# Ranking antibody variants against a glycosyltransferase domain

The target is Glycosyltransferase subfamily 4-like N-terminal domain-containing protein.

Target sequence: MSLVLFLSAPFESDVQPNLGLASELITRGEKVTFFSSDEFKQPIEEIGADFKAYNKDLDVFGKVKDTGKPKPGLITALLEPMKFIDDIVVQIRGLKFDYAVFSPSYPYANIISQLLGIPQTALGVSN

Starting antibody Fv: VH: QVQLVQSGAEVKKPGASVKVSCKAFGYTFTTHAIHWVRQAPGQGLEWVGWIIPNSGKTNYAQKFQGRVTMTRDTSISTAYMELSRLRSDDTAVYYCARRGSYTIGLGIWGQGTMVTVSS VL: DIQMTQSPSSVSASVGDRVTIACRASESISRALNWYQQRPGKAPQLLIYAASNLHSGVPSRFSGSGSGTDFTLTINSLQPEDFATYYCQQYYSSPRTFGGGTKLEIK

Here is the predicted structure of the unmutated complex.
């Protein structure tokens, strides 16, 4: 029995293809942990996957909003991706995944794959 | 063609149980949750719960917890909903449904099963 | 549970009219909202999913909008087949909940 990590950007165009693939893997007896945002929790749980949510405060999937405030300094701008990755690492602590599947527009896929020590599939983008 | 075909109408007395079936055609039954939704005569839609056919895992609306049991038989691609301790306000059409292949919404519906609870 | 409030509960309109139906969630549901059409004696049919995406085969005169708590379904240039009851449904949290429905009747 394989344990598979799905990392999908929280957009319908990214989640829909991964739901289909994850559902097929689950039907074949594999276990799936599936990351996205809360609005996809119900569809993900319906296929039998273990849903995990990205930290809402760490927006790495969209561009930085222009609030009229100065942009953060260099050190701060580098820390958001690290905090995002660290949040994922914390949530999957104690699980050993056989491979990961990234959605097409997923940021930092290669870095996350390397840091987690989890190989990507042919469906993922690799550097 | 993907379709869900339900069992026929039922008439029950208060306190009895009813078991409605939903047979799936045209797809791999284990790939999609089966939802149950009911509609009392002249009333709106009410979600009852779902079952994941592969694992048998269920999720029920709190209102039905303790009275509803959802099961399936994967060898005949059929889901079941059983409602116990029936009351007159359980009189409704009971639908099974699943999401559409390319949608998150419930795009595939059974024809409905009328359950009438009367003395 | 997330409560879904539809307004109006009924509306009378003529063929060719534009109709707008509102749906409000008791708490933010992001874009996790579907719209269904139900003709008398028939199962519901999916019209719109994820607030604004038309289901396959749905005419372009239907459109959906909104995010958070306030959503609308708009029917431009009503046709005779559009006289039905319309339901919104949230899928943000369990239990999934429907609005009370809006009956669209011919004037």
């Amino acid at each position: 029995m394989s344990l598979v990590l799905f990392l999908s950007a929280p957009f319908e165009s990214d989640v829909q293809p991964n739901l289909g693939l994850a559902s097929e893997l689950i039907t074949r007896g594999e276990k799936v942990t599936f990351f996205s945002s809360d609005e996809f929790k119900q569809p993900i749980e319906e296929i039998g996957a273990d849903f995990k949510a990205y930290n809402k405060d760490l927006d790495v999937f969209g561009k930085v909003k222009d609030t009229g405030k100065p942009k953060p300094g260099l050190i701060t701008a580098l820390l958001e991706p690290m905090k995002f990755i660290d949040d994922i690492v914390v949530q999957i602590r104690g699980l050993k995944f056989d491979y990961a599947v990234f959605s097409p527009s997923y940021p930092y896929a290669n870095i996350i794959s390397q840091l987690l020590g989890i190989p990507q599939t042919a469906l993922g983008v690799s550097n | 063609q993907v379709q869900l075909v339900q069992s026929g109408a039922e008439v029950k007395k208060p306190g009895a149980s009813v078991k409605v079936s939903c047979k799936a055609f045209g797809y791999t039954f284990t790939t999609h949750a089966i939802h149950w939704v009911r509609q009392a005569p002249g009333q709106g839609l009410e979600w009852v719960g779902w079952i994941i056919p592969n694992s048998g895992k269920t999720n029920y609306a709190q209102k039905f917890q303790g009275r509803v049991t959802m099961t399936r038989d994967t060898s005949i691609s059929t889901a079941y909903m059983e409602l116990s301790r029936l009351r007159s306000d359980d009189t409704a059409v009971y639908y099974c449904a699943r999401r559409g292949s390319y949608t998150i919404g419930l795009g595939i519906w059974g024809q409905g099963t009328m359950v009438t609870v009367s003395s | 549970d997330i409560q879904m409030t539809q307004s109006p509960s009924s509306v009378s309109a003529s063929v060719g009219d534009r109709v707008t139906i509102a749906c409000r969630a008791s708490e933010s549901i992001s874009r996790a909202l579907n719209w269904y059409q139900q003709r008398p004696g028939k199962a519901p049919q999916l019209l719109i999913y994820a607030a604004s995406n038309l289901h396959s085969g749905v005419p372009s005169r239907f459109s959906g909008s909104g995010s958070g708590t306030d959503f609308t379904l708009t029917i431009n240039s009503l046709q005779p087949e559009d006289f039905a009851t319309y339901y919104c449904q949230q899928y943000y949290s369990s239990p999934r909940t429907f609005g009370g429905g809006t009956k669209l009747e011919i004037k």

All structures and outcomes here are computed predictions, untested at the bench.

## 1. Heavy-chain W50L with light-chain Y49D and Y92K

With residues numbered sequentially along each chain, heavy-chain W50 rests against target E46, light-chain framework residue Y49 against target E12, and light-chain Y92 against target D38 and E39. How should a variant with W50L, Y49D and Y92K rank against the starting design, our running best?

Far below it, in the prediction, with no reliable bound structure. Losing three aromatic rings and putting an acid near target E12 could all contribute.

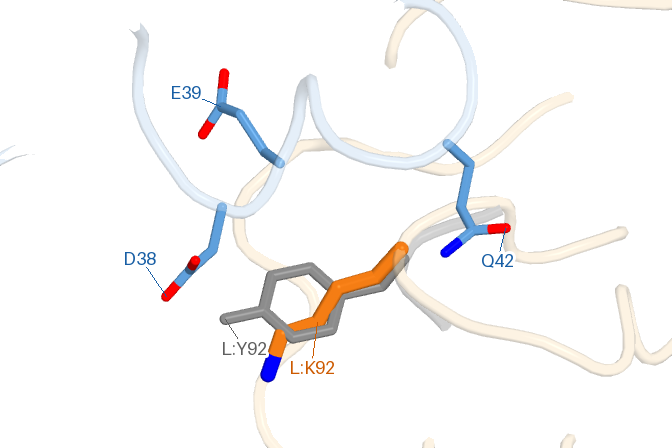
Light-chain Y92K overlaid on the earlier pose near target D38, E39 and Q42, with the old side chain gray, the new one orange and target residues blue. Only one of the repeated predictions is pictured each time, with dashes for its possible hydrogen bonds; a bond that most other predictions lack is treated as absent in the text.

## 2. Heavy-chain T31H

In CDR-H1, T31 hydrogen-bonds through its backbone to target S23. Does T31H gain or lose affinity?

It is predicted to lose a great deal, and its placement becomes uncertain. A backbone bond needs no particular side chain, so the trouble may lie in fitting histidine's rigid ring.

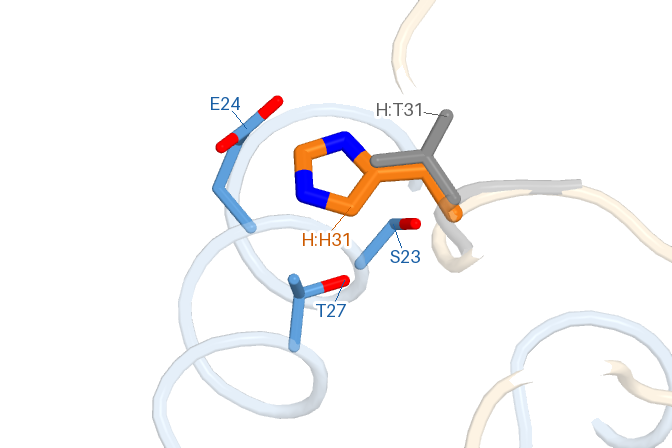
Heavy-chain T31H overlaid on the earlier pose near target S23, E24 and T27.

## 3. Heavy-chain Y102P with light-chain A50G and Y92W

Heavy-chain Y102 grazes target Q16, light-chain A50 sits against target E12, and light-chain Y92 covers target D38 and E39. Do Y102P, A50G and Y92W make a better binder?

No, the two designs are predicted to be on par, so the start remains the running best. Proline still grazes target Q16, glycine nearly loses target E12, and tryptophan keeps both of tyrosine's partners. Another aromatic ring seems acceptable at light-chain 92.

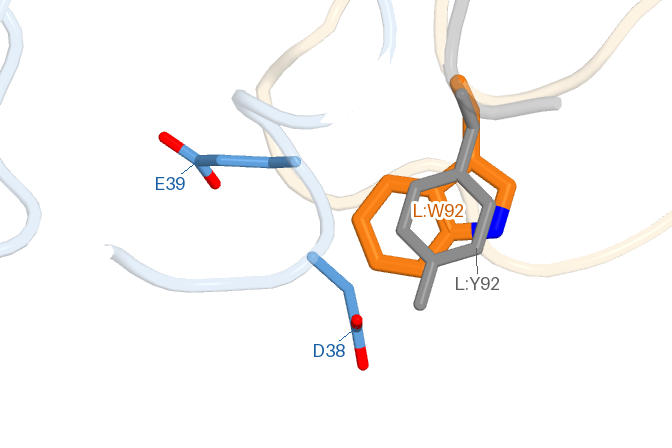
Light-chain Y92W beside target D38 and E39.

## 4. Light-chain N53Y

N53, in CDR-L2, only brushes target E12. Would N53Y be expected to raise or lower binding?

Lower it sharply, most likely. No convincing complex emerges, and the faint original contact does not explain why.

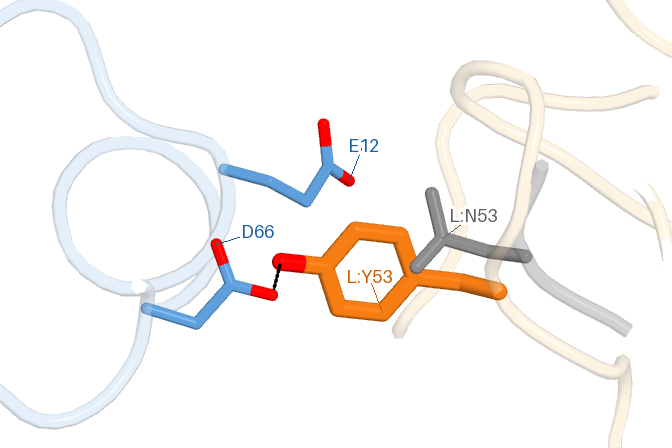
Light-chain N53Y with target E12 and D66.

## 5. Heavy-chain I104L

I104, in CDR-H3, nestles among target Q16, F40 and P43. Where should I104L rank against the running best?

Far below it in predicted binding, without a dependable pose. Leucine matches isoleucine in size and greasiness but branches differently, which suggests that this site is sensitive to shape.

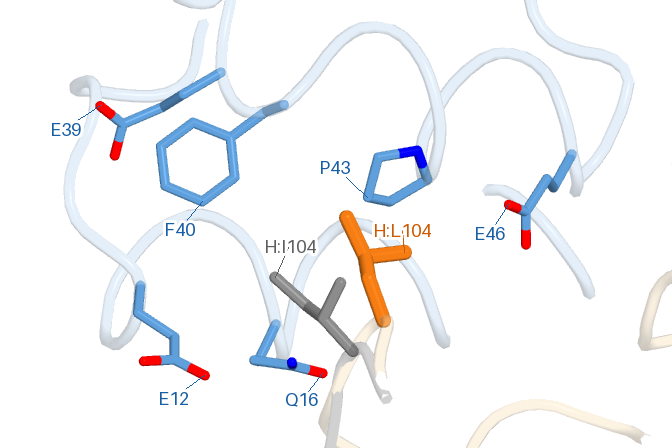
Heavy-chain I104L overlaid on the earlier pose, with target residues including Q16, F40 and P43.

## 6. Light-chain S94T

S94, in CDR-L3, makes glancing contact with target Q42. Does S94T gain or lose affinity?

Predicted affinity falls steeply, and the binding arrangement is unresolved. Threonine's extra methyl group might disturb the loop, but the contacts offer no clear explanation.

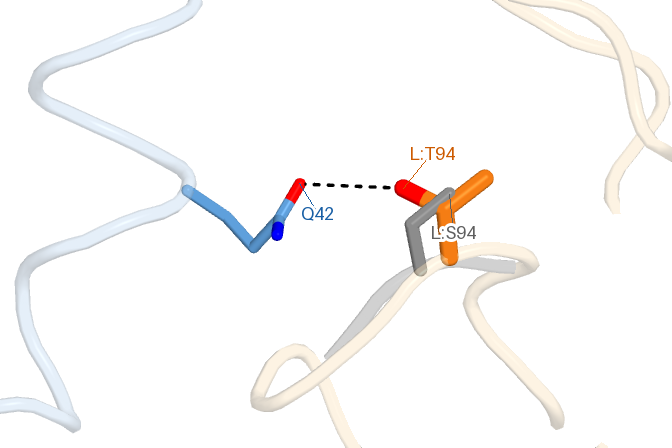
Light-chain S94T beside target Q42.

## 7. Light-chain Y91L

Y91, also in CDR-L3, lies against target P43. Is the Y91L version a better binder than the running best?

No, it is predicted to be much poorer and cannot be placed reliably. Aromatic faces often stack well on proline rings, and leucine probably cannot supply that flat surface.

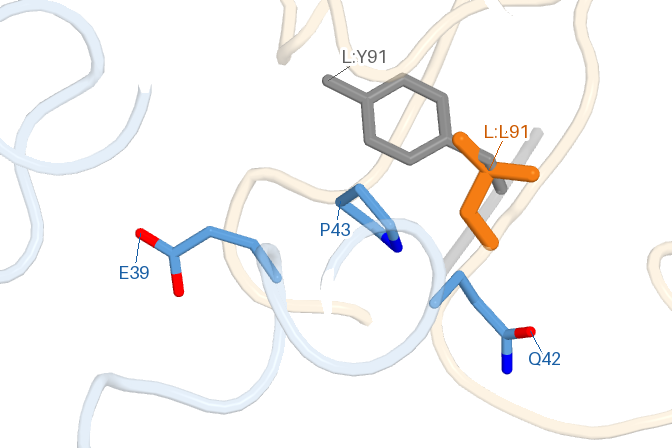
Light-chain Y91L with target E39, Q42 and P43.

## 8. Heavy-chain T30D with light-chain S30K and Y91N

Heavy-chain T30 skims target T27, light-chain S30 hydrogen-bonds to target E39, and light-chain Y91 covers target P43. Would T30D, S30K and Y91N raise or lower binding?

Lower it greatly, the prediction says, leaving no trustworthy pose. Removing the light-chain Y91 ring is a plausible cause, given trial 7, though the other mutations may add to the damage.

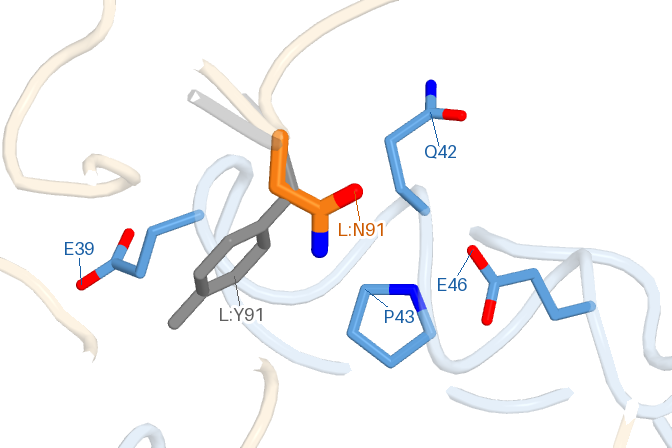
Light-chain Y91N with target E39, Q42, P43 and E46.

## 9. Light-chain S30H, A50Y and S94T

S30 hydrogen-bonds to target E39, A50 rests on target E12, and S94 brushes target Q42. How should the combination of S30H, A50Y and S94T rank?

Far below the running best in modelled binding, with its position in doubt. S94T is already damaging alone, so this says little about the other two.

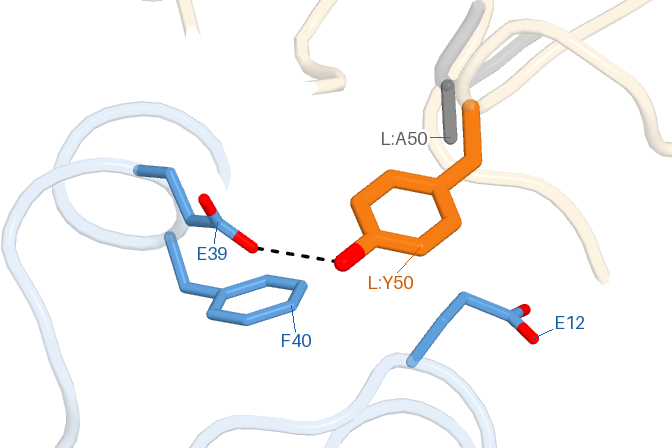
Light-chain A50Y with target E12, E39 and F40.

## 10. Light-chain Y92E

The ring of Y92, in CDR-L3, lies across target D38 and E39. Does Y92E gain or lose affinity?

It is expected to lose heavily, and no credible complex results. Glutamate removes the aromatic surface and brings negative charge toward two acids, which probably repel it.

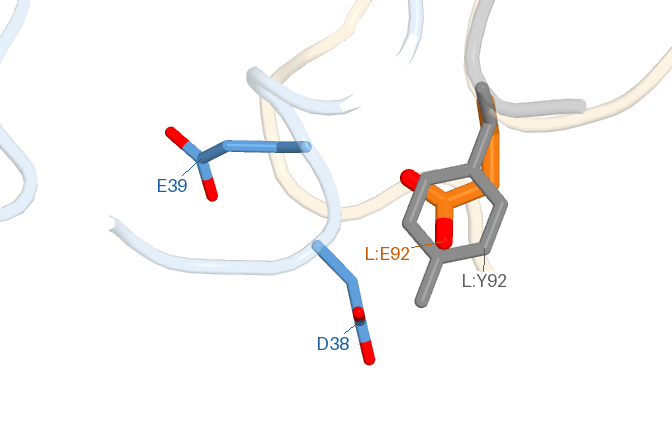
Light-chain Y92E beside target D38 and E39.

## 11. Heavy-chain H35K

H35, in CDR-H1, touches target E46 and hydrogen-bonds to it. Does H35K make a better binder?

No, it is predicted to be far poorer, with no settled pose, and the start is still the running best. Lysine complements the acid's charge but may not reproduce histidine's fit and hydrogen-bond geometry.

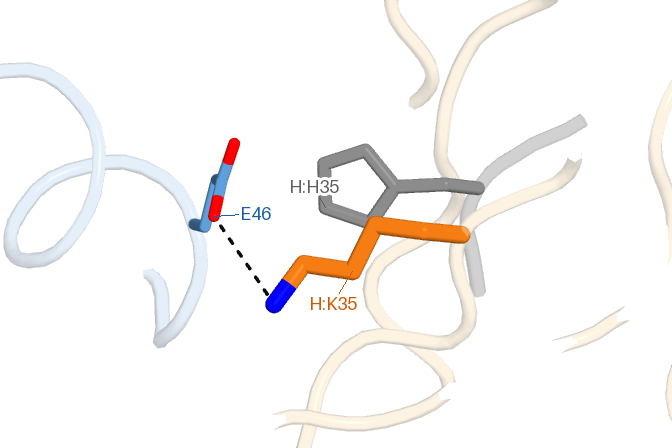
Heavy-chain H35K beside target E46.

## 12. Heavy-chain I104F

I104 contacts target Q16, F40 and P43. Would I104F be expected to raise or lower binding?

Raise it, most likely, and this variant becomes the running best. Phenylalanine keeps those partners and also reaches target E12, V15 and L19, while heavy-chain Y102 gains a backbone hydrogen bond to target Q16. The broad ring appears to fill space between two target helices in a way that neither isoleucine nor leucine can.

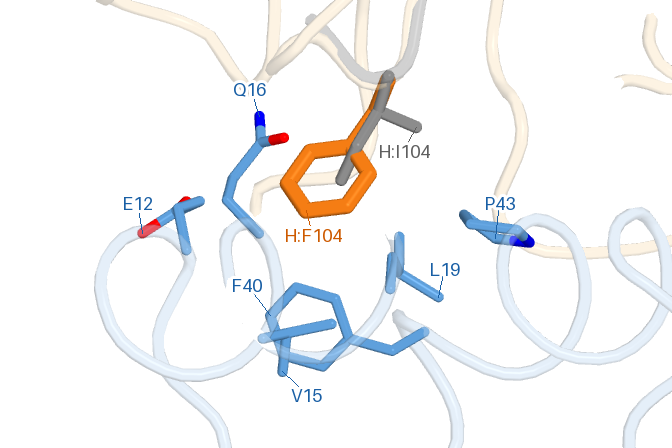
Heavy-chain I104F among target E12, V15, Q16, L19, F40 and P43.

## 13. Heavy-chain T30L

T30, in CDR-H1, only just reaches target T27. How should T30L rank against the running best?

Above it in predicted binding, so T30L is carried forward with I104F. Leucine now sits properly against target T27, and its longer nonpolar side chain probably buries more surface there.

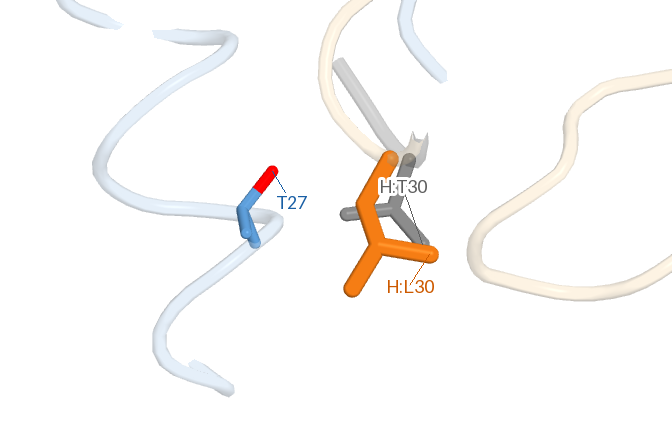
Heavy-chain T30L beside target T27.

## 14. Heavy-chain N54W and F104M with light-chain S94T

Heavy-chain N54, in CDR-H2, hydrogen-bonds to the backbone of target I26. Heavy-chain F104 bridges the two target helices, and light-chain S94 grazes target Q42. With N54W, F104M and S94T, is affinity gained or lost?

A large loss is predicted, with no reliable structure, and none of the three is kept. The variant gives up a hydrogen-bonding amide and a useful ring while repeating a harmful mutation, so the blame cannot be apportioned.

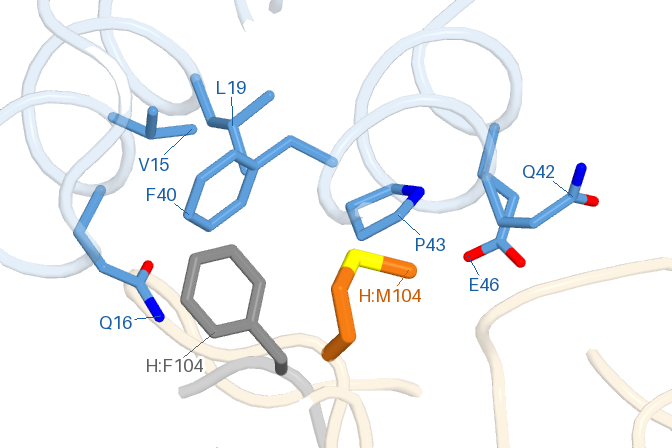
Heavy-chain F104M overlaid on the earlier pose, with target residues including V15, Q16, L19, F40 and P43.

## 15. Heavy-chain T31R and T103W with light-chain R96L

Heavy-chain T31 touches target T27 and makes a backbone hydrogen bond to target S23. Heavy-chain T103 makes one to target Q16, and light-chain R96 forms a salt bridge with target E46. Do T31R, T103W and R96L give a better binder?

Yes, it is predicted to be better, and all three are kept. Heavy-chain R31 retains threonine's contacts and adds a salt bridge to target E24, perhaps through a flexible reach that histidine lacks. Heavy-chain W103 trades the hydrogen bond for packing against target L19, G20, S23 and I47, and neighboring Y102 settles against target Q16.

Light-chain L96 loses the salt bridge and only brushes target Q42 and E46, but heavy-chain R99 now pairs with that acid. No single mutation can be given the credit.

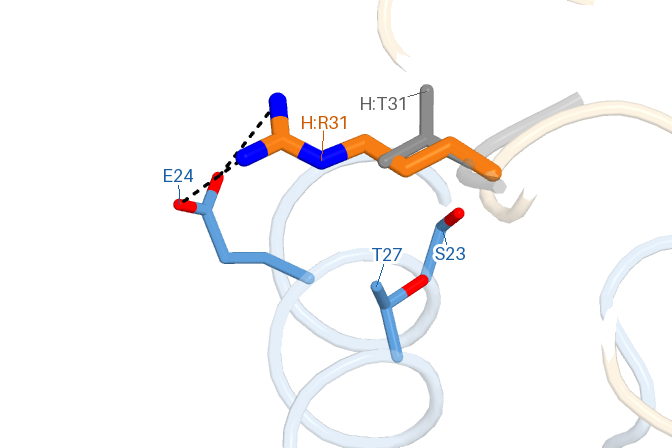
Heavy-chain T31R with target S23, E24 and T27.

## What this target wants

The overall best design carries heavy-chain T30L, T31R, T103W and I104F with light-chain R96L, and is predicted to bind far better than the start.

Final design: VH: QVQLVQSGAEVKKPGASVKVSCKAFGYTFLRHAIHWVRQAPGQGLEWVGWIIPNSGKTNYAQKFQGRVTMTRDTSISTAYMELSRLRSDDTAVYYCARRGSYWFGLGIWGQGTMVTVSS VL: DIQMTQSPSSVSASVGDRVTIACRASESISRALNWYQQRPGKAPQLLIYAASNLHSGVPSRFSGSGSGTDFTLTINSLQPEDFATYYCQQYYSSPLTFGGGTKLEIK

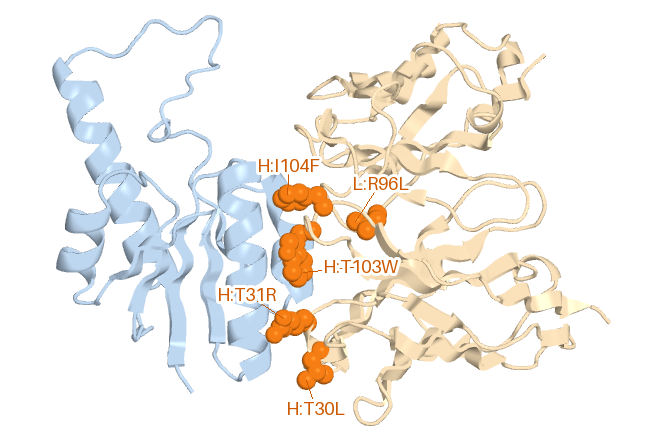
The final complex, with the target pale blue, the binder pale orange and side chains that differ from the start as orange spheres.

The predictions favor nonpolar bulk shaped to the target's helices: phenylalanine at heavy-chain 104 and leucine at heavy-chain 30, each supported by a single mutation. Tryptophan at heavy-chain 103 and arginine at heavy-chain 31 are favored as part of a combination.

They also favor keeping target E46 surrounded by heavy-chain A33, H35, W50 and I52, with an arginine to meet its charge. On the light chain, aromatic rings at 91 and 92 suit target P43, D38 and E39. Light-chain S30 supplies a hydrogen bond to target E39, while light-chain A50 and a salt bridge from light-chain R31 engage target E12.

The predictions disfavor an acid at light-chain 92, leucine at light-chain 91 or heavy-chain 104, histidine at heavy-chain 31 and lysine at heavy-chain 35. Even lightly contacting positions deserve caution, since light-chain N53Y and S94T each carry a large predicted cost.